# Tuning a helical minibinder against RutC

The target is the aminoacrylate peracid reductase RutC: MSVQRQLTNERMSQIVTHNGTVYLAGQVGDDMNAGIEQQTRETLANIERLLDLAGTDKHNLLSVTIYLKDIDAHFEGMNAVWDKWLPKGVAPARATVESKLCEPEILVELSVVAALP

The starting binder has 69 residues: SREARERYRRRILRRRRMYQDMLAALEEEPPSEEDGDTYETWSRHATNFAAPVNGAIARLERRLAEVEQ

Structure prediction before any mutation:
């Protein structure tokens, strides 16, 4: 099966699809002054829009890696948003780790892999 | 500080550019003839994606105005 790419520029594609699997570029929020809950909500909204464009949705998540700038400070706030957002019975394989992110104001980034329905 | 404000301004502009590039890329992706779909199907998906992205751009432009004194 061929690789399909959507929303591609010189450096990356926002969406890559191959063999029924959808890979999203790492997603962050828009408001760099916001706290962890708003940054998480914005990140998840960005993910939903890309999943929809790719032809899938959040019921079809396979793997999610969550990168937190400060896991001790932000784990609870991120999970509060995540738990409300996630539909019942479809939790992905999930990892949460601490990492320096590409901008100091970014508190959370998500790397998402999903299945096509 | 002035340096912190300029750094934040640059990040807003980078974020806005990313969204603008997404919209431009979307408009250059023609419908596939093998899908059997028409321009109407492609236009519907593109509109559903573009509307919230334009909303995000508008929010970033308001933040830019706030930073620029």
């Amino acid at each position: 099966m061929s690789v399909q790419r959507q929303l591609t520029n010189e450096r990356m594609s926002q969406i890559v699809t191959h063999n029924g699997t959808v890979y999203l570029a790492g997603q962050v929020g828009d408001d760099m002054n916001a706290g962890i809950e708003q940054q998480t909500r914005e990140t998840l909204a960005n993910i939903e829009r890309l999943l929809d464009l790719a032809g899938t949705d959040k019921h079809n998540l396979l793997s999610v890696t969550i990168y937190l700038k400060d896991i001790d400070a932000h784990f609870e706030g991120m999970n509060a948003v995540w738990d409300k957002w996630l539909p019942k019975g479809v939790a992905p394989a999930r990892a949460t780790v601490e990492s320096k992110l590409c901008e100091p104001e970014i508190l959370v980034e998500l790397s998402v892999v999903a299945a096509l329905p | 500080s002035r340096e912190a404000r300029e750094r934040y301004r640059r990040r807003i502009l980078r974020r806005r550019r990313m969204y603008q590039d997404m919209l431009a890329a979307l408009e250059e992706e023609p419908p596939s003839e093998e899908d059997g779909d028409t321009y109407e199907t492609w236009s519907r998906h593109a509109t559903n994606f573009a509307a919230p992205v334009n909303g995000a751009i508008a929010r970033l432009e308001r933040r830019l105005a706030e930073v620029e004194q």

The site on RutC includes an acidic loop around Asp30 and Asp31, another loop from Glu103 to Ile106, a helical face carrying Glu42, Arg49, Asp52 and Leu53, and a stretch around Leu7. Nothing here is measured: all structures and binding effects are computational predictions.

## Design 1: R15F

Binder Arg15 sits in helix 1, with unknown contacts because the starting binder cannot be placed reliably on RutC. With R15F, the binder is predicted to bind less strongly. Its placement remains uncertain, so contacts cannot explain why.

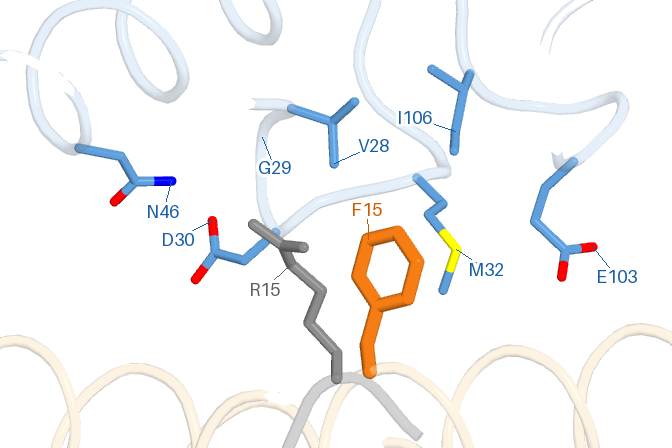
R15F near target Val28, Gly29 and Asp30, with the old side chain gray, the new one orange and target residues blue. Throughout, dashed lines are the polar contacts of just the one model drawn; only those that persist from model to model count as bonds in the text.

## Design 2: L60V

Binder Leu60, in helix 2, likewise has no assignable partners. L60V probably leaves the binder holding on less tightly, by prediction. Valine suits helices less well than leucine, which may contribute.

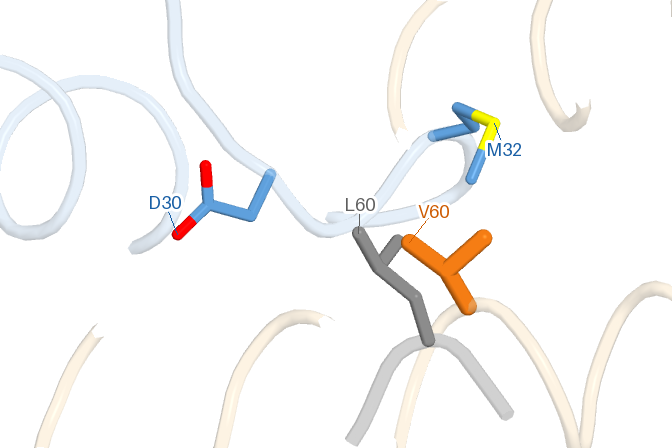
L60V near target Asp30 and Met32.

## Design 3: E29D

This substitution shortens binder Glu29 in helix 1, whose contacts are also unknown. The variant is predicted to perform about on par with the start. It keeps the charge, still lacks a dependable pose and is not carried forward.

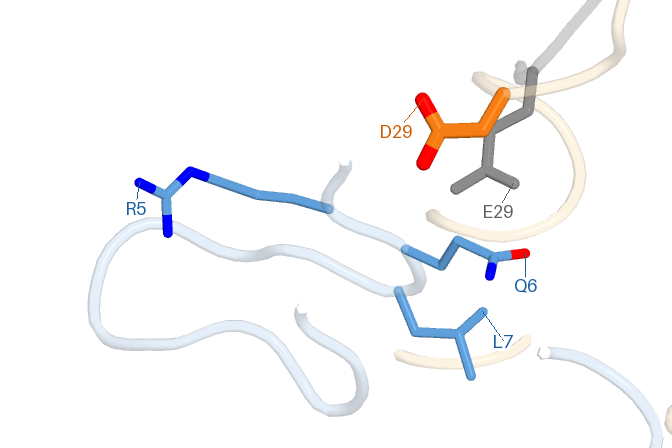
E29D near target Arg5, Gln6 and Leu7.

## Design 4: F49Y

F49Y adds a hydroxyl to binder Phe49 in helix 2, again without known partners. As far as predicted binding goes, it is detrimental. The modelled complex is too uncertain to supply a reason.

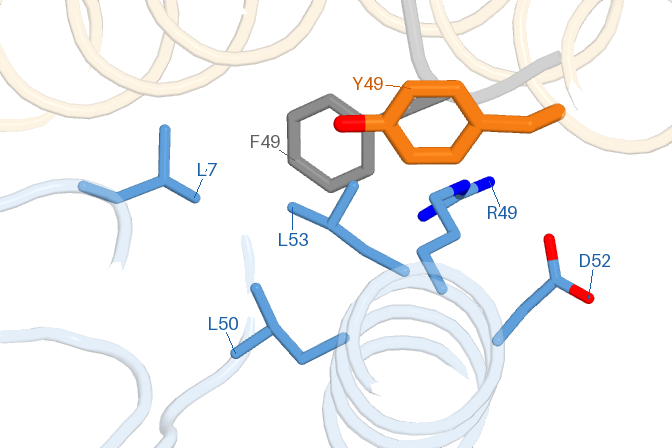
F49Y near target Leu7, Arg49, Leu50 and Leu53.

## Design 5: F49E

Here the same ring gives way to a carboxylate. With F49E, the binder is expected to bind less strongly than the start. There is still no trustworthy pose, but both replacements add polarity, suggesting that this position prefers a hydrophobic side chain.

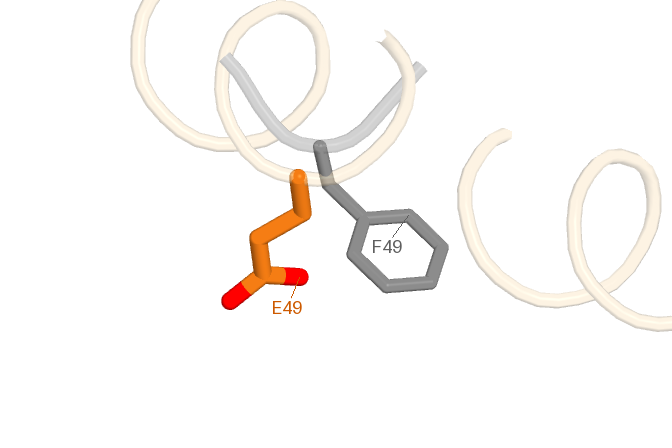
F49E, with the old binder laid onto the new pose.

## Design 6: P52S

Binder Pro52, in helix 2 and without assignable contacts, becomes serine. The prediction is that P52S leaves the binder binding far more tightly.

The complex now has a well-defined pose, in which Ser52 hydrogen-bonds to target Arg49 and rests against it. Proline lacks a backbone NH and disrupts helices, so removing it may matter as much as the new contact. P52S is carried forward as the best design so far.

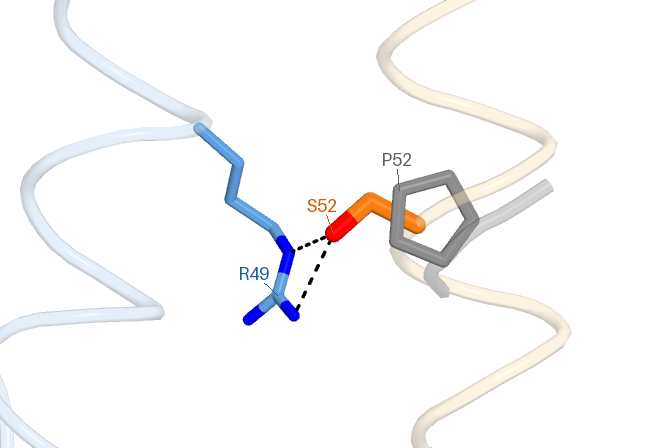
P52S beside target Arg49.

## Design 7: R15Q

In this pose, binder Arg15 forms a salt bridge with target Asp30, lies against Val28 and Asp30, and hydrogen-bonds to the backbone of Val28 and Gly29. The R15Q variant is predicted to perform worse than the best design so far.

Gln15 hydrogen-bonds to target Asp30 and the Gly29 backbone, but loses the salt bridge and the Val28 contacts. Arginine's charge and reach probably both count.

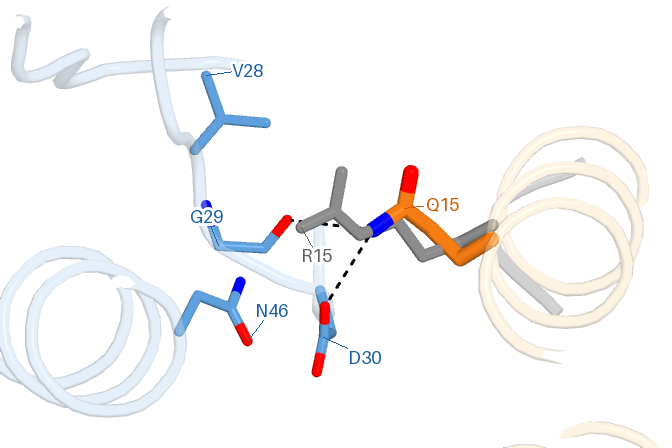
R15Q near target Val28, Gly29, Asp30 and Asn46.

## Design 8: L60F/R63Y

In binder helix 2, Leu60 touches target Asp30, while Arg63 lies against target Asp31 and forms a salt bridge with it. For modelled binding, L60F/R63Y is detrimental.

Phe60 still touches Asp30, but Tyr63 finds no lasting partner. Binder Tyr8 and Arg11 lose their packing against target Asp31 and Glu105 respectively, and binder Arg15 loses its hydrogen bond to target Val28. The bulky rings may shift the helices, though neither substitution can be blamed alone.

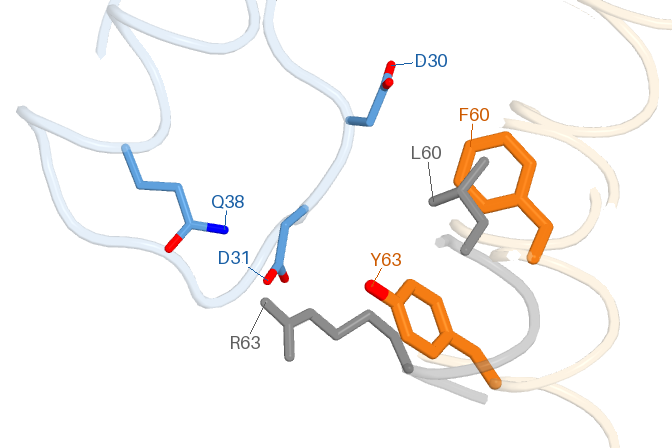
L60F/R63Y near target Asp30, Asp31 and Gln38.

## Design 9: L26R

Binder Leu26, in helix 1, rests against target Leu53. With L26R, the binder is predicted to bind about as strongly as before.

Arg26 keeps that contact and adds a salt bridge to target Asp52. Elsewhere, binder Tyr19 gains contacts with target Asn46 and Arg49, while binder Tyr8 loses packing against target Asp31 and Asn33. Gains and losses may cancel, and Leu26 stays.

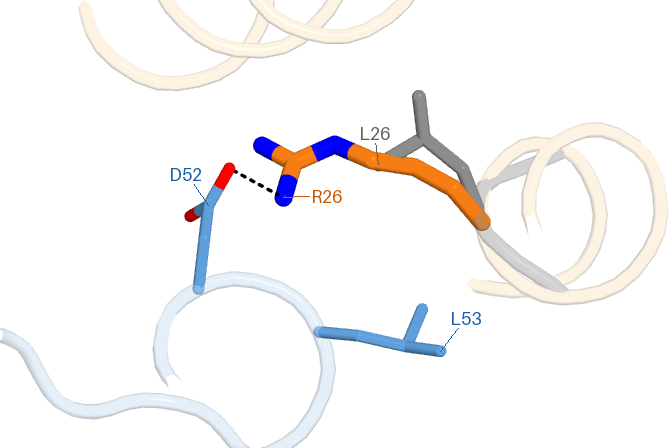
L26R near target Asp52 and Leu53, with the old binder laid onto the new pose.

## Design 10: R11Y

Binder Arg11, in helix 1, touches target Met32 and Glu105 and pairs with the latter's charge. R11Y probably tightens binding, according to the prediction.

Tyr11 hydrogen-bonds to the backbone of target Gly29 and nestles among Asp30, Met32, Glu103 and Ile106. Binder Tyr8 also reaches target Met32, while binder Arg15 gives up its bond to Gly29. A ring filling the space between the two target loops seems worth more than the salt bridge. R11Y is kept.

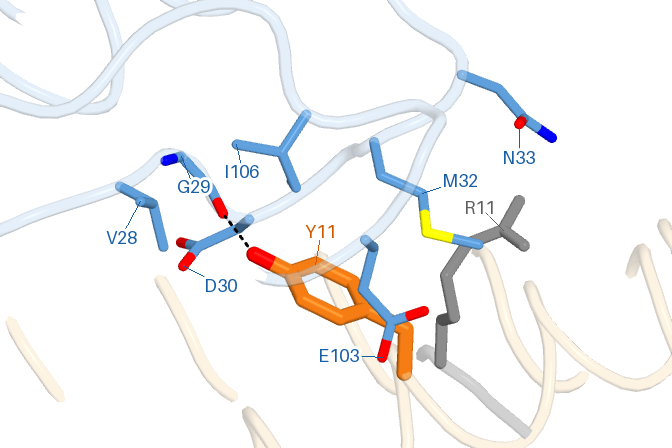
R11Y among target Gly29, Asp30, Met32, Glu103 and Ile106.

## Design 11: R63M

Binder Arg63, still touching and charge-paired with target Asp31, now changes alone. Against RutC, R63M is predicted to outperform the best design so far.

Met63 keeps the packing without the charge. Nearby, binder Arg59 gains a salt bridge to target Glu42 and no longer sits close to the like charge of target Arg49, so the benefit may be indirect. R63M joins P52S and R11Y.

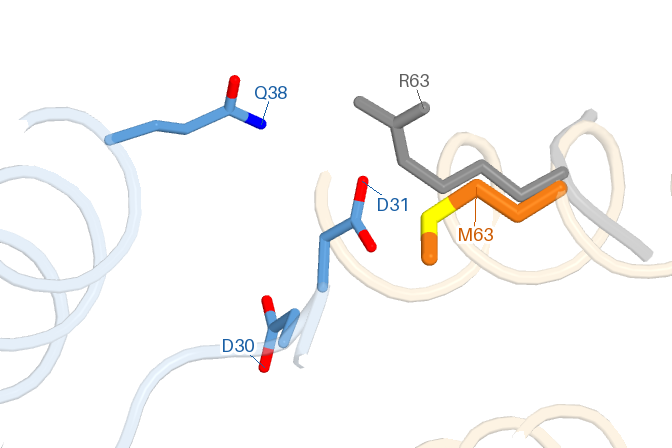
R63M near target Asp30, Asp31 and Gln38.

## Design 12: R15H

Binder Arg15 now touches target Val28 and Asp30, with a backbone hydrogen bond to the first and a salt bridge to the second. As far as computed binding goes, R15H is detrimental.

His15 touches target Asp30 and hydrogen-bonds to it and to the Gly29 backbone, while binder Tyr11 loses contact with Asp30. Like glutamine, histidine forfeits the salt bridge and Val28, again suggesting a need for a long, positive side chain.

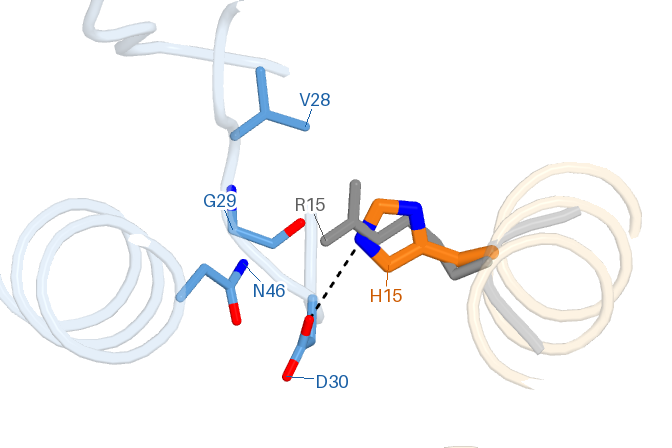
R15H near target Val28, Gly29, Asp30 and Asn46.

## Design 13: A4T

Binder Ala4, early in helix 1, only grazes target Glu105. With A4T, the binder is expected to bind about as strongly. Thr4 makes the same glancing contact, probably too peripheral to matter, and is not kept.

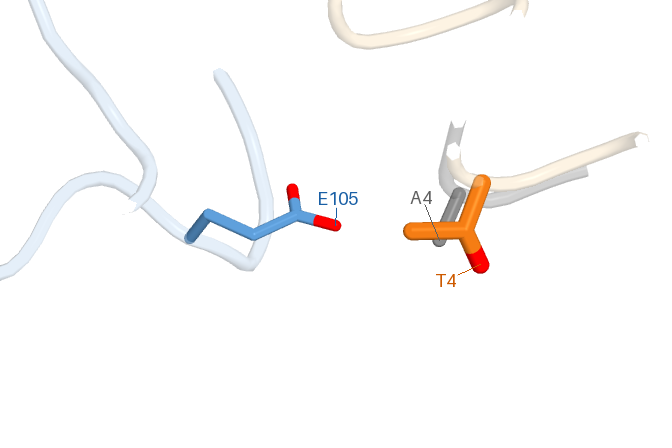
A4T near target Glu105.

## Design 14: E28R

Binder Glu28, late in helix 1, has no persistent target partner. E28R probably leaves predicted binding about as tight as before. Arg28 merely brushes target Thr8, so the reversed charge seems to have little to act on. Glu28 stays.

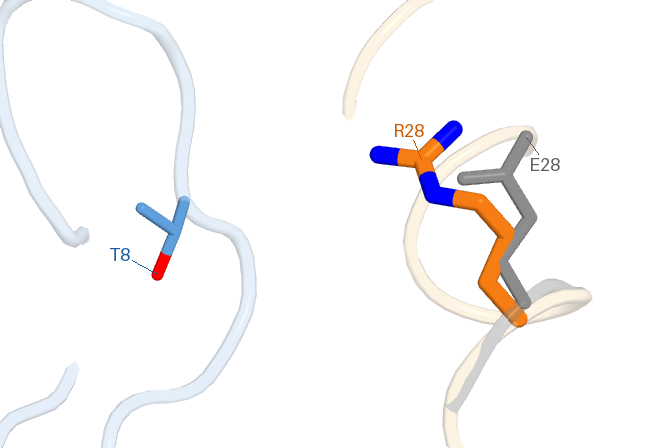
E28R near target Thr8.

## Design 15: R59K

Binder Arg59, in helix 2, forms salt bridges with target Asp31 and Glu42. The R59K variant is predicted to perform roughly on par with the best design so far. Lys59 retains only the Glu42 bridge, suggesting that the Asp31 pairing is dispensable. Arg59 stays.

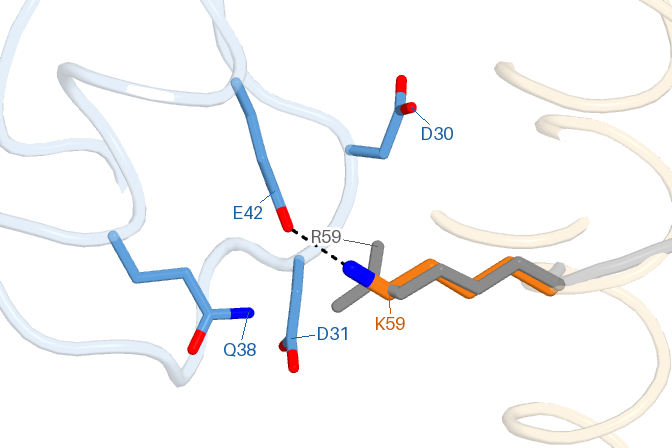
R59K near target Asp30, Asp31, Gln38 and Glu42.

## Design 16: P30A/N48R

Binder Pro30 lies in the connecting loop without a lasting target contact, and binder Asn48, in helix 2, just skims target Asp52. For predicted binding, P30A/N48R is beneficial.

Arg48 forms a salt bridge with Asp52. Ala30 still has no steady partner, but neighboring Glu29 gains a hydrogen bond to the backbone of target Thr8, perhaps because the loop is freer. Either substitution could be responsible, and both are kept.

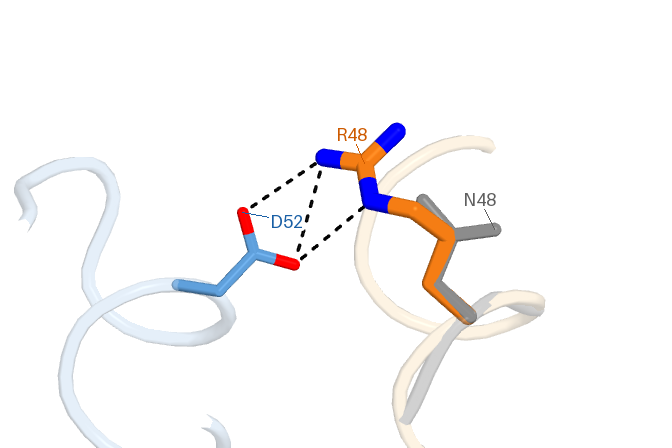
N48R beside target Asp52.

## The best design: R11Y/P30A/N48R/P52S/R63M

This combination has a confidently modelled interface and is predicted to bind far better than the start: SREARERYRRYILRRRRMYQDMLAALEEEAPSEEDGDTYETWSRHATRFAASVNGAIARLERMLAEVEQ

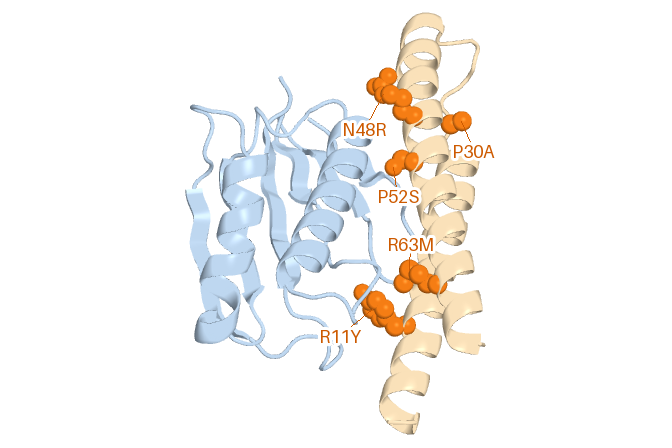
The final complex, with RutC pale blue, the binder pale orange and side chains that differ from the start as orange spheres.

## What RutC wants from a binder

On binder helix 1, the predictions favor tyrosine at 11, between target Met32 and Ile106, and arginine at 15, against target Asp30. Binder Arg7 and Arg14 pair with target Glu105 and Glu103, and binder Tyr8 and Tyr19 hydrogen-bond to the Asp30/Asp31 loop, though these positions are not varied here.

On helix 2, they favor serine over proline at 52, the largest gain, and phenylalanine at 49, against target Leu7, Leu50 and Leu53. Either arginine or lysine serves at binder position 59, and methionine is preferred to arginine at 63. Arginine at 48 is favored together with alanine at 30.

The predictions argue against replacing binder Arg15, making 49 more polar, putting valine at 60, or placing aromatic rings at both 60 and 63. The substitutions tried at 4, 26, 28 and 29 make little predicted difference.